# Reading an antibody interface with a HIT family protein

The starting design is an antibody Fv modelled against a HIT family protein from the Terrabacteria group. It sits across a target helix, with its light chain reaching a neighbouring strand and its heavy chain facing nearby loops. All structures and binding effects here come from computation rather than experiment.

Target: MKLTCIFCDYTAIPEQKIIFENDWCVFLQMPQDILEGSGVIIPKAHKETVFDLSEAEWKATYTLLEKVKPYLDSHFLPAGYSVGWNCYQVGGQSIPHAHLHVIPRYADEPFAGKGIRNWFKNEANRRPGQRAY

Starting design: VH: QVQLQESGPGLVKPSETLSLTCTVSGFSVYFYLMHWVRQAPGKGLEWLGVTSGTGANQYNTPFTSRLTISVDTSKNQFSLKLSSVTAADTAVYYCARLNPDVGVHWGQGTLVTVSS VL: EIVLTQSPDFQSVTPKEKVTITCRASQSVDHFLHWYQQKPDQSPKLLIKHVSELESGIPSRFSGSGSGTDFTLTINSLEAEDAATYYCQQDLLLPITFGQGTKLEIK

Folding the sequences together gives this model.
Amino acid sequence: MKLTCIFCDYTAIPEQKIIFENDWCVFLQMPQDILEGSGVIIPKAHKETVFDLSEAEWKATYTLLEKVKPYLDSHFLPAGYSVGWNCYQVGGQSIPHAHLHVIPRYADEPFAGKGIRNWFKNEANRRPGQRAY
Amino acid sequence: QVQLQESGPGLVKPSETLSLTCTVSGFSVYFYLMHWVRQAPGKGLEWLGVTSGTGANQYNTPFTSRLTISVDTSKNQFSLKLSSVTAADTAVYYCARLNPDVGVHWGQGTLVTVSS
Amino acid sequence: EIVLTQSPDFQSVTPKEKVTITCRASQSVDHFLHWYQQKPDQSPKLLIKHVSELESGIPSRFSGSGSGTDFTLTINSLEAEDAATYYCQQDLLLPITFGQGTKLEIK
């Protein structure tokens, strides 16, 4: 347990709900207005990224995801999902404790149909010195 | 003060369409799933379906061909249409918000009788 | 579809006695199991949410327990006003389903 890691002490996070729990992982959901129903699956143990998960933690993540998707279907009626990990600061990880984002998507979003890669493929994100062909 | 109120005709002829409206005050239907549940006389509770504020729907399997639930967020209302009714559709019809984390609220219920 | 089966269907009970009603789910509903009371000509009234959490304004003689597939509603020292039909309900998955109901009458 890391003293400054909010996910290590996930039971103490204000307004956050523990929706599902198994031996190794929990699914947490925070009330939100833009990404309604979004939550994260995290290992209980402090693991920095998905690359640090044990086989047991990987299986437990999969087991929770099997419950999470039907739960979100039933409680939010989404039209789709974006699911993913951000790893390390450059990858957009703001909390260095592995968390799998499970993001319900809705047909009336202005960005409906735009996936995870849409933001990264922006011309403004071209690396300096990268050759255009 | 949260209030849900069903309205519509109490008598419907067989083969016609049953139509009800739920008027909601105290919260916006745009943000919550809203449900229809019915109860035949002397029988248990039967879930019919649900709508979101954006008009996404899920219907109970026996009703998928006959049931339409719609939402009008500008009026803070949602409605039920059940086509091709028979005497088996005679019931008290409830609108409800069935979210225990936010609040569970039922309308008072309205009896719809299907009779020739 | 998750089927909820209540037991008993009917019970006639003397005031101040303990009443136990059971609800069994055809598959796990985790903690997404709730209990309602319905009196004649009234809407259902939520008593207990998430297995054991008492709804605001409900007397403490009502309690719930269980997990997964087996759940129990307990009325500890029955009062005359508790004569009603009781339903368990799950909302883990759509369709939302209810038990068939348990009718309590006072002797």

Binder residues carry H: or L: for the heavy or light chain, and target residues have no prefix. Numbering runs sequentially along each chain rather than following an antibody scheme.

On the light chain, L:D30, L:F32 and L:L92 gather around F20 on the strand. L:F32 also meets Y71 on the helix, and L:D30 forms a salt bridge with K67. L:L93 rests against P70, while the backbones of L:D91 and L:L94 hydrogen bond to H75 and S74. On the heavy chain, H:L33 covers H75 and L77, H:A56 also meets L77, H:T54 touches D108, and H:D101 pairs with K17.

Each mutant is made from the best design so far, the parent, and compared with it.

## CDR-H2 beside L77

H:Q58->Y puts an aromatic ring in place of a glutamine that grazes L77. Predicted binding is about the same, and the parent stays. The tyrosine also only grazes L77, and H:A56 loses its contact there, so the extra bulk appears to add no useful packing.

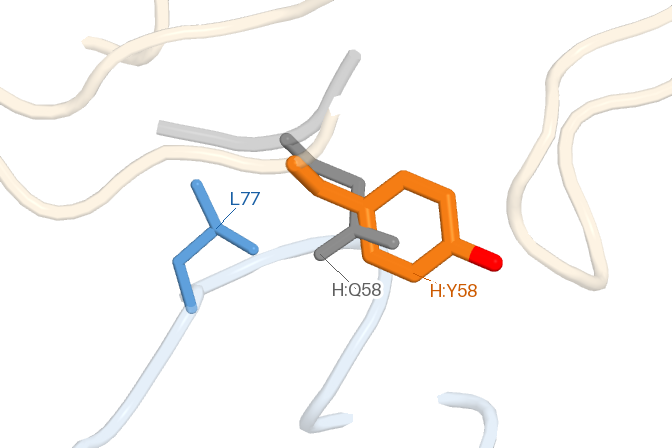
H:Q58->Y beside L77, with the old side chain in gray, the new one in orange and target residues in blue. These views use one predicted model apiece and draw its polar contacts as dashes; the text follows the consensus of the predictions, so the two can differ.

H:V50->A trims another residue at the fringe of L77. The result is a large predicted loss, and the complex can no longer be modelled with confidence. So faint a contact hardly explains this, though the valine may support the neighbouring binder loops.

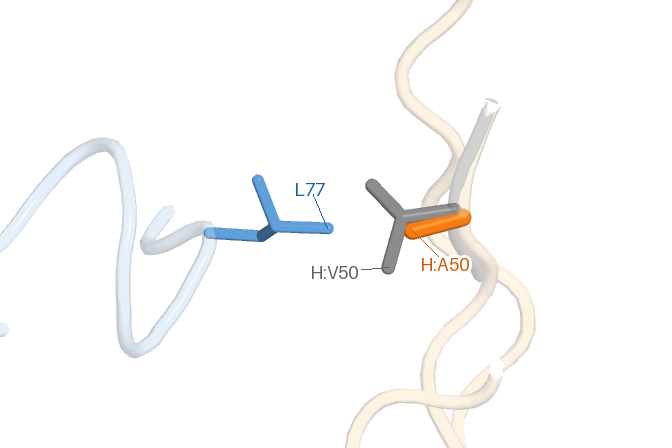
H:V50->A near L77, with the mutant laid onto the parent's pose.

## The aromatic patch and its surroundings

H:D101->G and L:F32->W come together, removing the acid that pairs with K17 and enlarging the ring against F20 and Y71. This mutant underperforms badly in silico. It has no reliable placement on the target. A lost charge pair, a looser CDR-H3 or a crowded indole could each contribute, and the pairing cannot separate them.

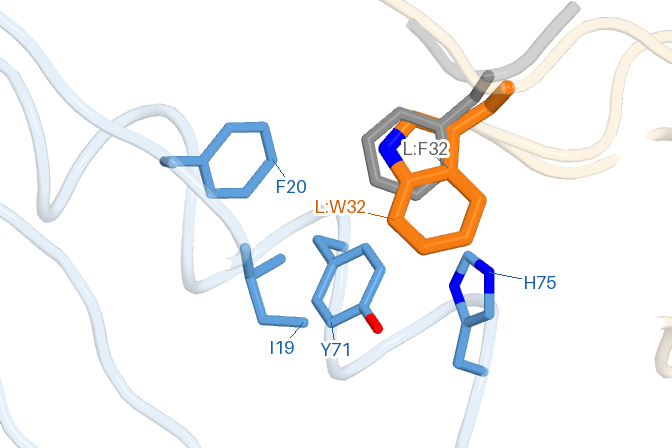
L:F32->W among I19, F20, Y71 and H75.

L:F32->Y adds a hydroxyl to that same ring, while L:L94->W replaces a leucine that lies against S74 and hydrogen bonds to it through the backbone. The pair is predicted to bind far more weakly, with no dependable pose. Both side chains grow, so crowding is plausible, but neither mutation can be blamed alone.

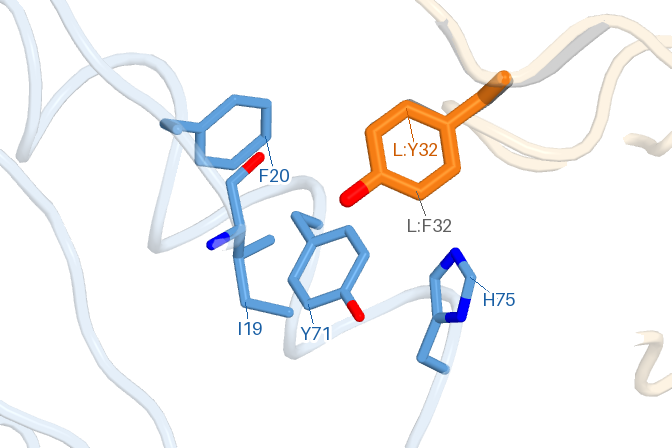
L:F32->Y near I19, F20, Y71 and H75, with the mutant laid onto the parent's pose.

## CDR-H2 and the target's loops

H:T54->R and H:N57->T change a threonine that touches D108 and an asparagine that brushes L77. Together they give a predicted gain, and both enter the parent. H:R54 forms a salt bridge with E36, H:T57 makes no consistent target contact, and H:V50 now sits firmly against L77. A long, positive side chain near two target acids is an appealing explanation, although this mutant does not isolate it.

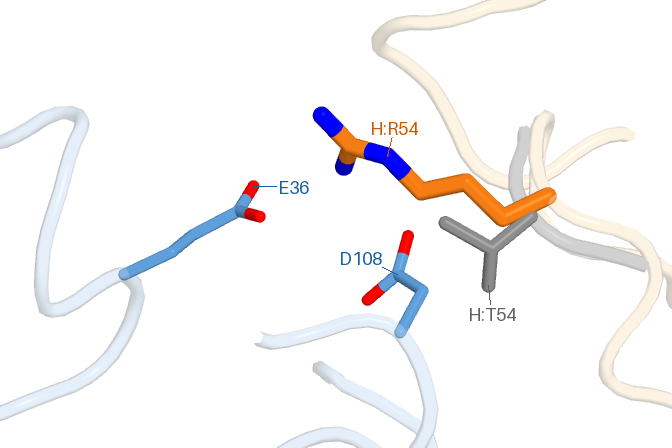
H:T54->R with E36 and D108.

H:S52->F swaps a small polar residue at the edge of L77 for a large hydrophobic one. A steep predicted loss follows, and the binding geometry becomes uncertain. There may be too little room for a ring here, or the serine may help hold CDR-H2 in shape.

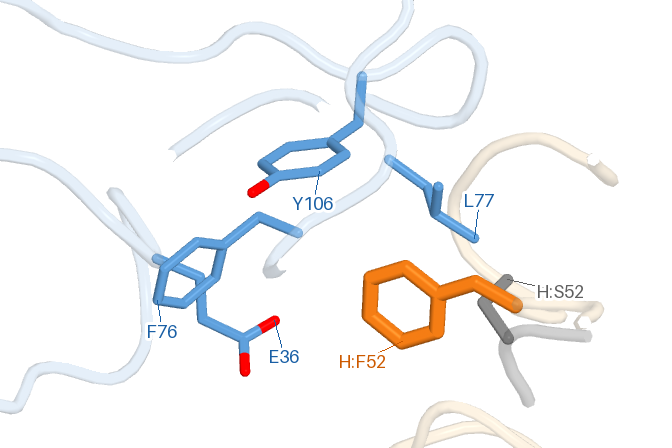
H:S52->F near E36, F76, L77 and Y106.

## Around the helix with CDR-L3 and CDR-H1

H:V50->I lengthens the valine now resting against L77, and L:L94->Y replaces the leucine at S74. The mutant underperforms by a wide margin in silico and cannot be placed reliably. Both mutants with an aromatic at L:94 have fared poorly, which suggests limited space, but each carries a second mutation that could be responsible.

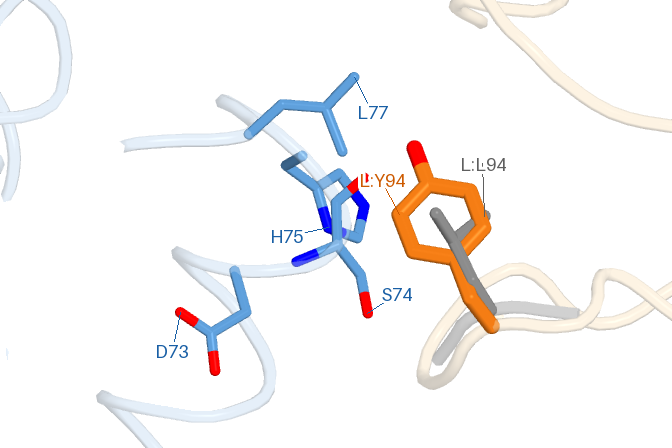
L:L94->Y near D73, S74, H75 and L77, with the mutant laid onto the parent's pose.

L:L92->V shortens a leucine that lies against F20 while keeping it hydrophobic. Binding is predicted to be much weaker. There is no trustworthy pose to inspect, but valine branches closer to the backbone and may fall short of the ring that leucine reaches.

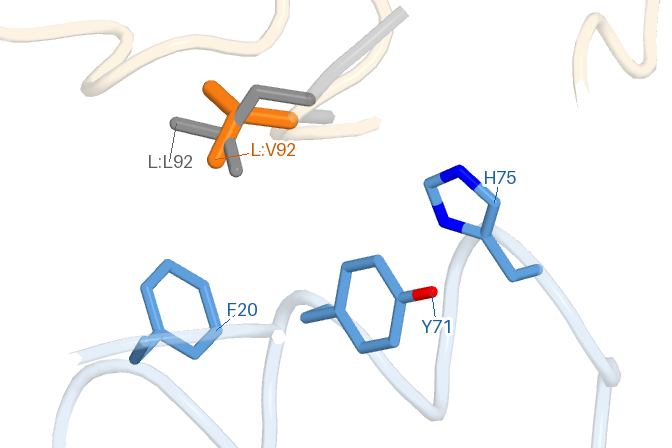
L:L92->V beside F20, Y71 and H75.

L:L92->D offers F20 a side chain of roughly leucine's shape, but with a negative charge. This too is a large predicted loss, with the complex left unresolved. Burying a carboxylate beside an aromatic ring is probably costly. Taken with the valine result, it suggests that this position needs both reach and hydrophobicity.

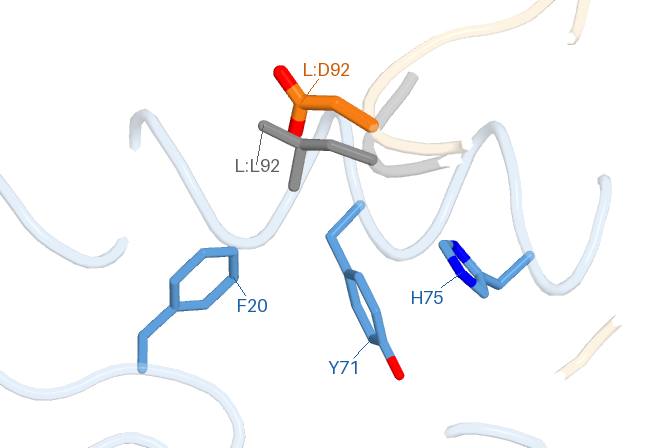
L:L92->D beside F20, Y71 and H75.

H:L33->R puts a charge on the residue covering H75 and L77, and L:F32->W again enlarges the ring at F20 and Y71. In silico, the combination heavily underperforms the parent, and no convincing arrangement emerges. Each mutation could disturb a hydrophobic contact, so this mutant leaves their shares unknown.

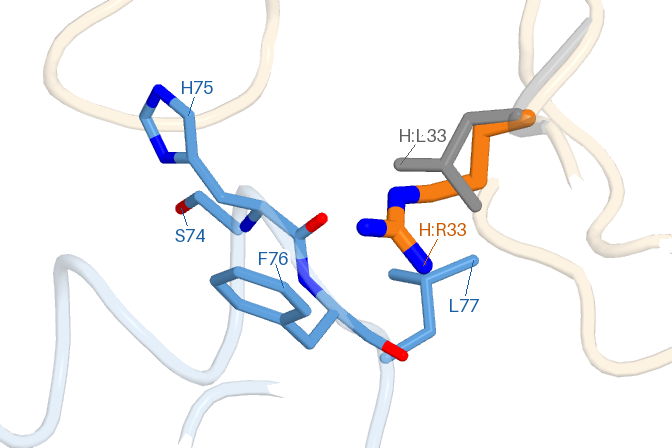
H:L33->R near S74, H75, F76 and L77, with the mutant laid onto the parent's pose.

H:L33->P changes only the leucine over H75 and L77. The predicted loss is again large, with no settled pose. Proline is nonpolar, but it has less reach, restricts the backbone and lacks an amide hydrogen. It may both remove the contact and distort the end of CDR-H1.

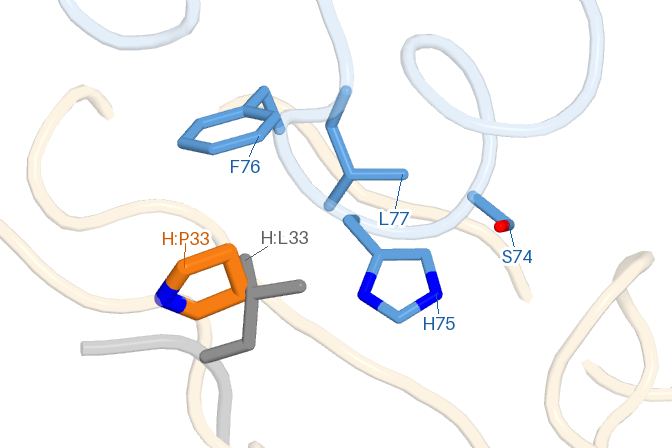
H:L33->P near S74, H75, F76 and L77.

## The polar rim

L:H31->R replaces a histidine that only skims I19 on the target strand. This mutant outperforms the parent in silico and takes its place. L:R31 donates a hydrogen bond to the backbone of I18. Arginine's length probably lets it reach a carbonyl that histidine cannot, a reminder that even a run of hydrophobic residues offers polar partners along its backbone.

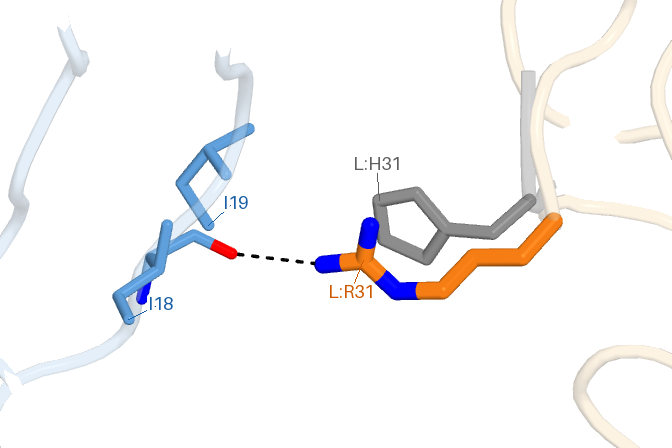
L:H31->R beside I18 and I19.

H:R54->G removes the CDR-H2 arginine, which in the current parent pairs with D108 rather than E36. The mutant is predicted to bind more weakly, so the arginine stays. Glycine keeps only a glancing contact with D108. This single mutation supports a contribution from the salt bridge, though added loop flexibility could also matter.

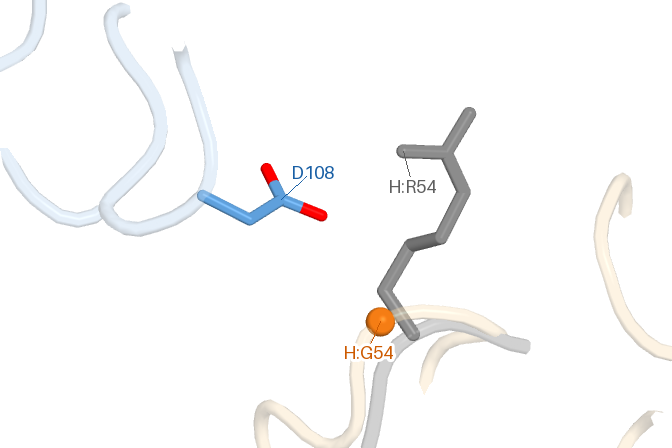
H:R54->G beside D108.

## CDR-L3 over P70

L:L93->W places a broad indole where leucine rests against P70. It brings a predicted gain and is carried forward. The tryptophan still lies against P70, and aromatic faces generally suit proline rings.

The surrounding contacts shift as well. L:L92 picks up Y71, L:D30 settles back against F20, and the L:D91 backbone hydrogen bonds to S74. Meanwhile H:A56 leaves L77, H:D101 loses its salt bridge with K17, and L:R31 loses its bond to I18. The benefit may therefore reflect a reseating of the binder as well as the larger ring.

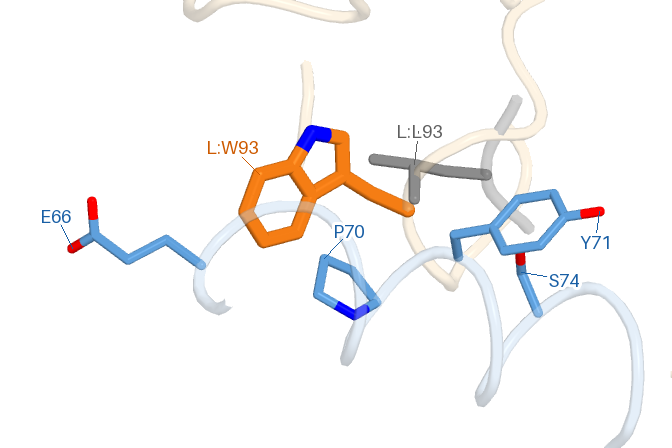
L:L93->W among E66, P70, Y71 and S74.

L:W93->S exchanges that ring over P70 for a small hydroxyl group. The mutant underperforms in silico, and tryptophan is kept. Serine makes only light contact with P70 and S74. The L:L92 backbone trades its hydrogen bond with S74 for one with the Y71 backbone, and H:L33 gains contact with F76. These adjustments apparently do not make up for uncovering the proline.

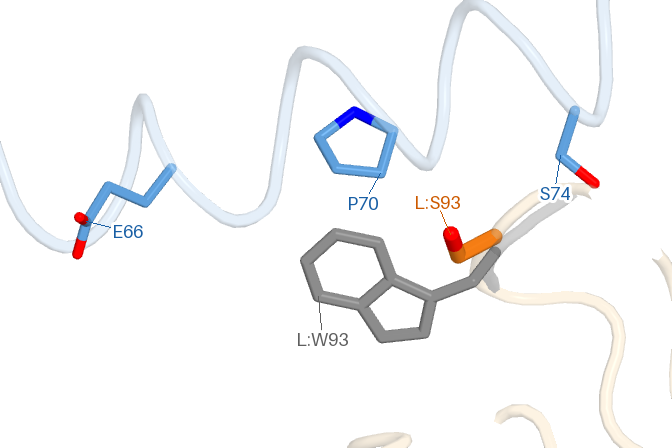
L:W93->S near E66, P70 and S74.

## Along CDR-H1

H:Y30->K replaces a tyrosine that has no consistent contact with the target. Predicted binding is essentially unchanged, and the parent keeps its tyrosine. Lysine finds no regular partner either, which probably explains why such a different side chain is tolerated.

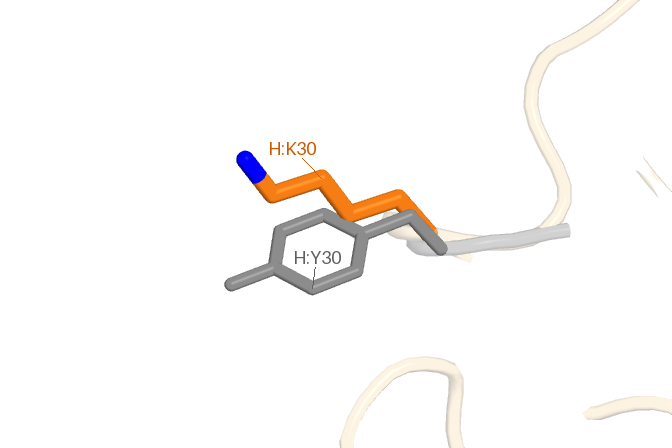
H:Y30->K, with no target residue close enough to be drawn.

H:L33->R now appears alone, replacing the leucine against H75 and L77. It is predicted to bind far more weakly, with no credible docked structure. In this parent, then, arginine does the damage without help from L:F32->W. Together with the proline result, this suggests that the site favors a nonpolar side chain of leucine's reach on an undistorted backbone.

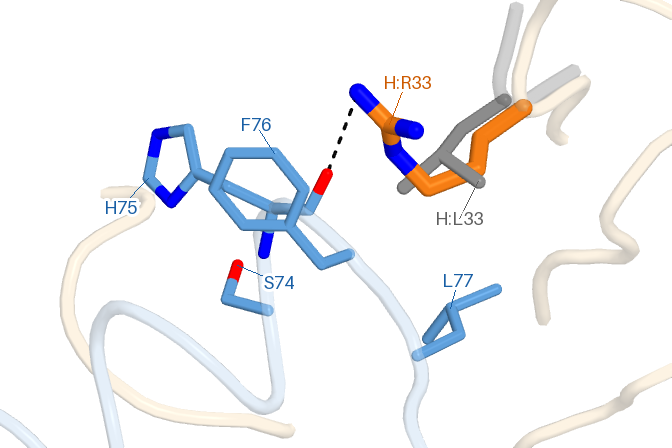
H:L33->R beside S74, H75, F76 and L77.

## The whole interface

The best design carries H:T54->R, H:N57->T, L:H31->R and L:L93->W. It far outperforms the starting design in silico, and its interface is modelled with confidence.

Best design: VH: QVQLQESGPGLVKPSETLSLTCTVSGFSVYFYLMHWVRQAPGKGLEWLGVTSGRGATQYNTPFTSRLTISVDTSKNQFSLKLSSVTAADTAVYYCARLNPDVGVHWGQGTLVTVSS VL: EIVLTQSPDFQSVTPKEKVTITCRASQSVDRFLHWYQQKPDQSPKLLIKHVSELESGIPSRFSGSGSGTDFTLTINSLEAEDAATYYCQQDLWLPITFGQGTKLEIK

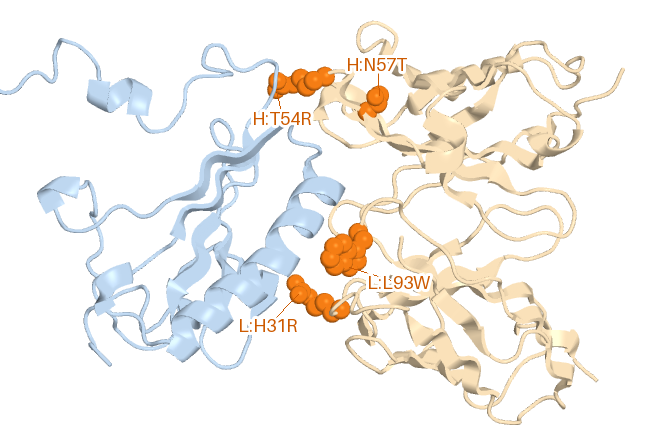
The final complex, with the target in pale blue, the binder in pale orange and the side chains that differ from the start as orange spheres.

The predictions favor a closely fitted hydrophobic center. L:F32 meets F20, Y71 and H75, L:L92 lies against F20 and Y71, and L:W93 covers P70. Leucine is preferred over a shorter or acidic residue at L:92, while a large aromatic beats both leucine and serine at L:93. CDR-L3 also holds the end of the helix: the L:D91 and L:L92 backbones hydrogen bond to S74, L:D91 bonds to H75, and L:L94 rests against S74. Around L77, where H:L33, H:V50 and H:Q58 gather, the predictions favor keeping the leucine and valine, with a small residue at nearby H:52. H:58 tolerates tyrosine.

At the rim, they favor long, positive side chains with a partner in reach. H:R54 pairs with D108, and L:R31 hydrogen bonds to the strand backbone, at I19 in the final model. The acidic L:D30 complements K67, though no mutant tests it.

The changes to avoid, by these predictions, are charge at H:33 or L:92, proline at H:33, a bulky ring at H:52, and shrinking H:V50, H:R54, L:L92 or L:W93. Larger aromatics at L:32 and L:94 also deserve caution, although they appear only alongside other mutations.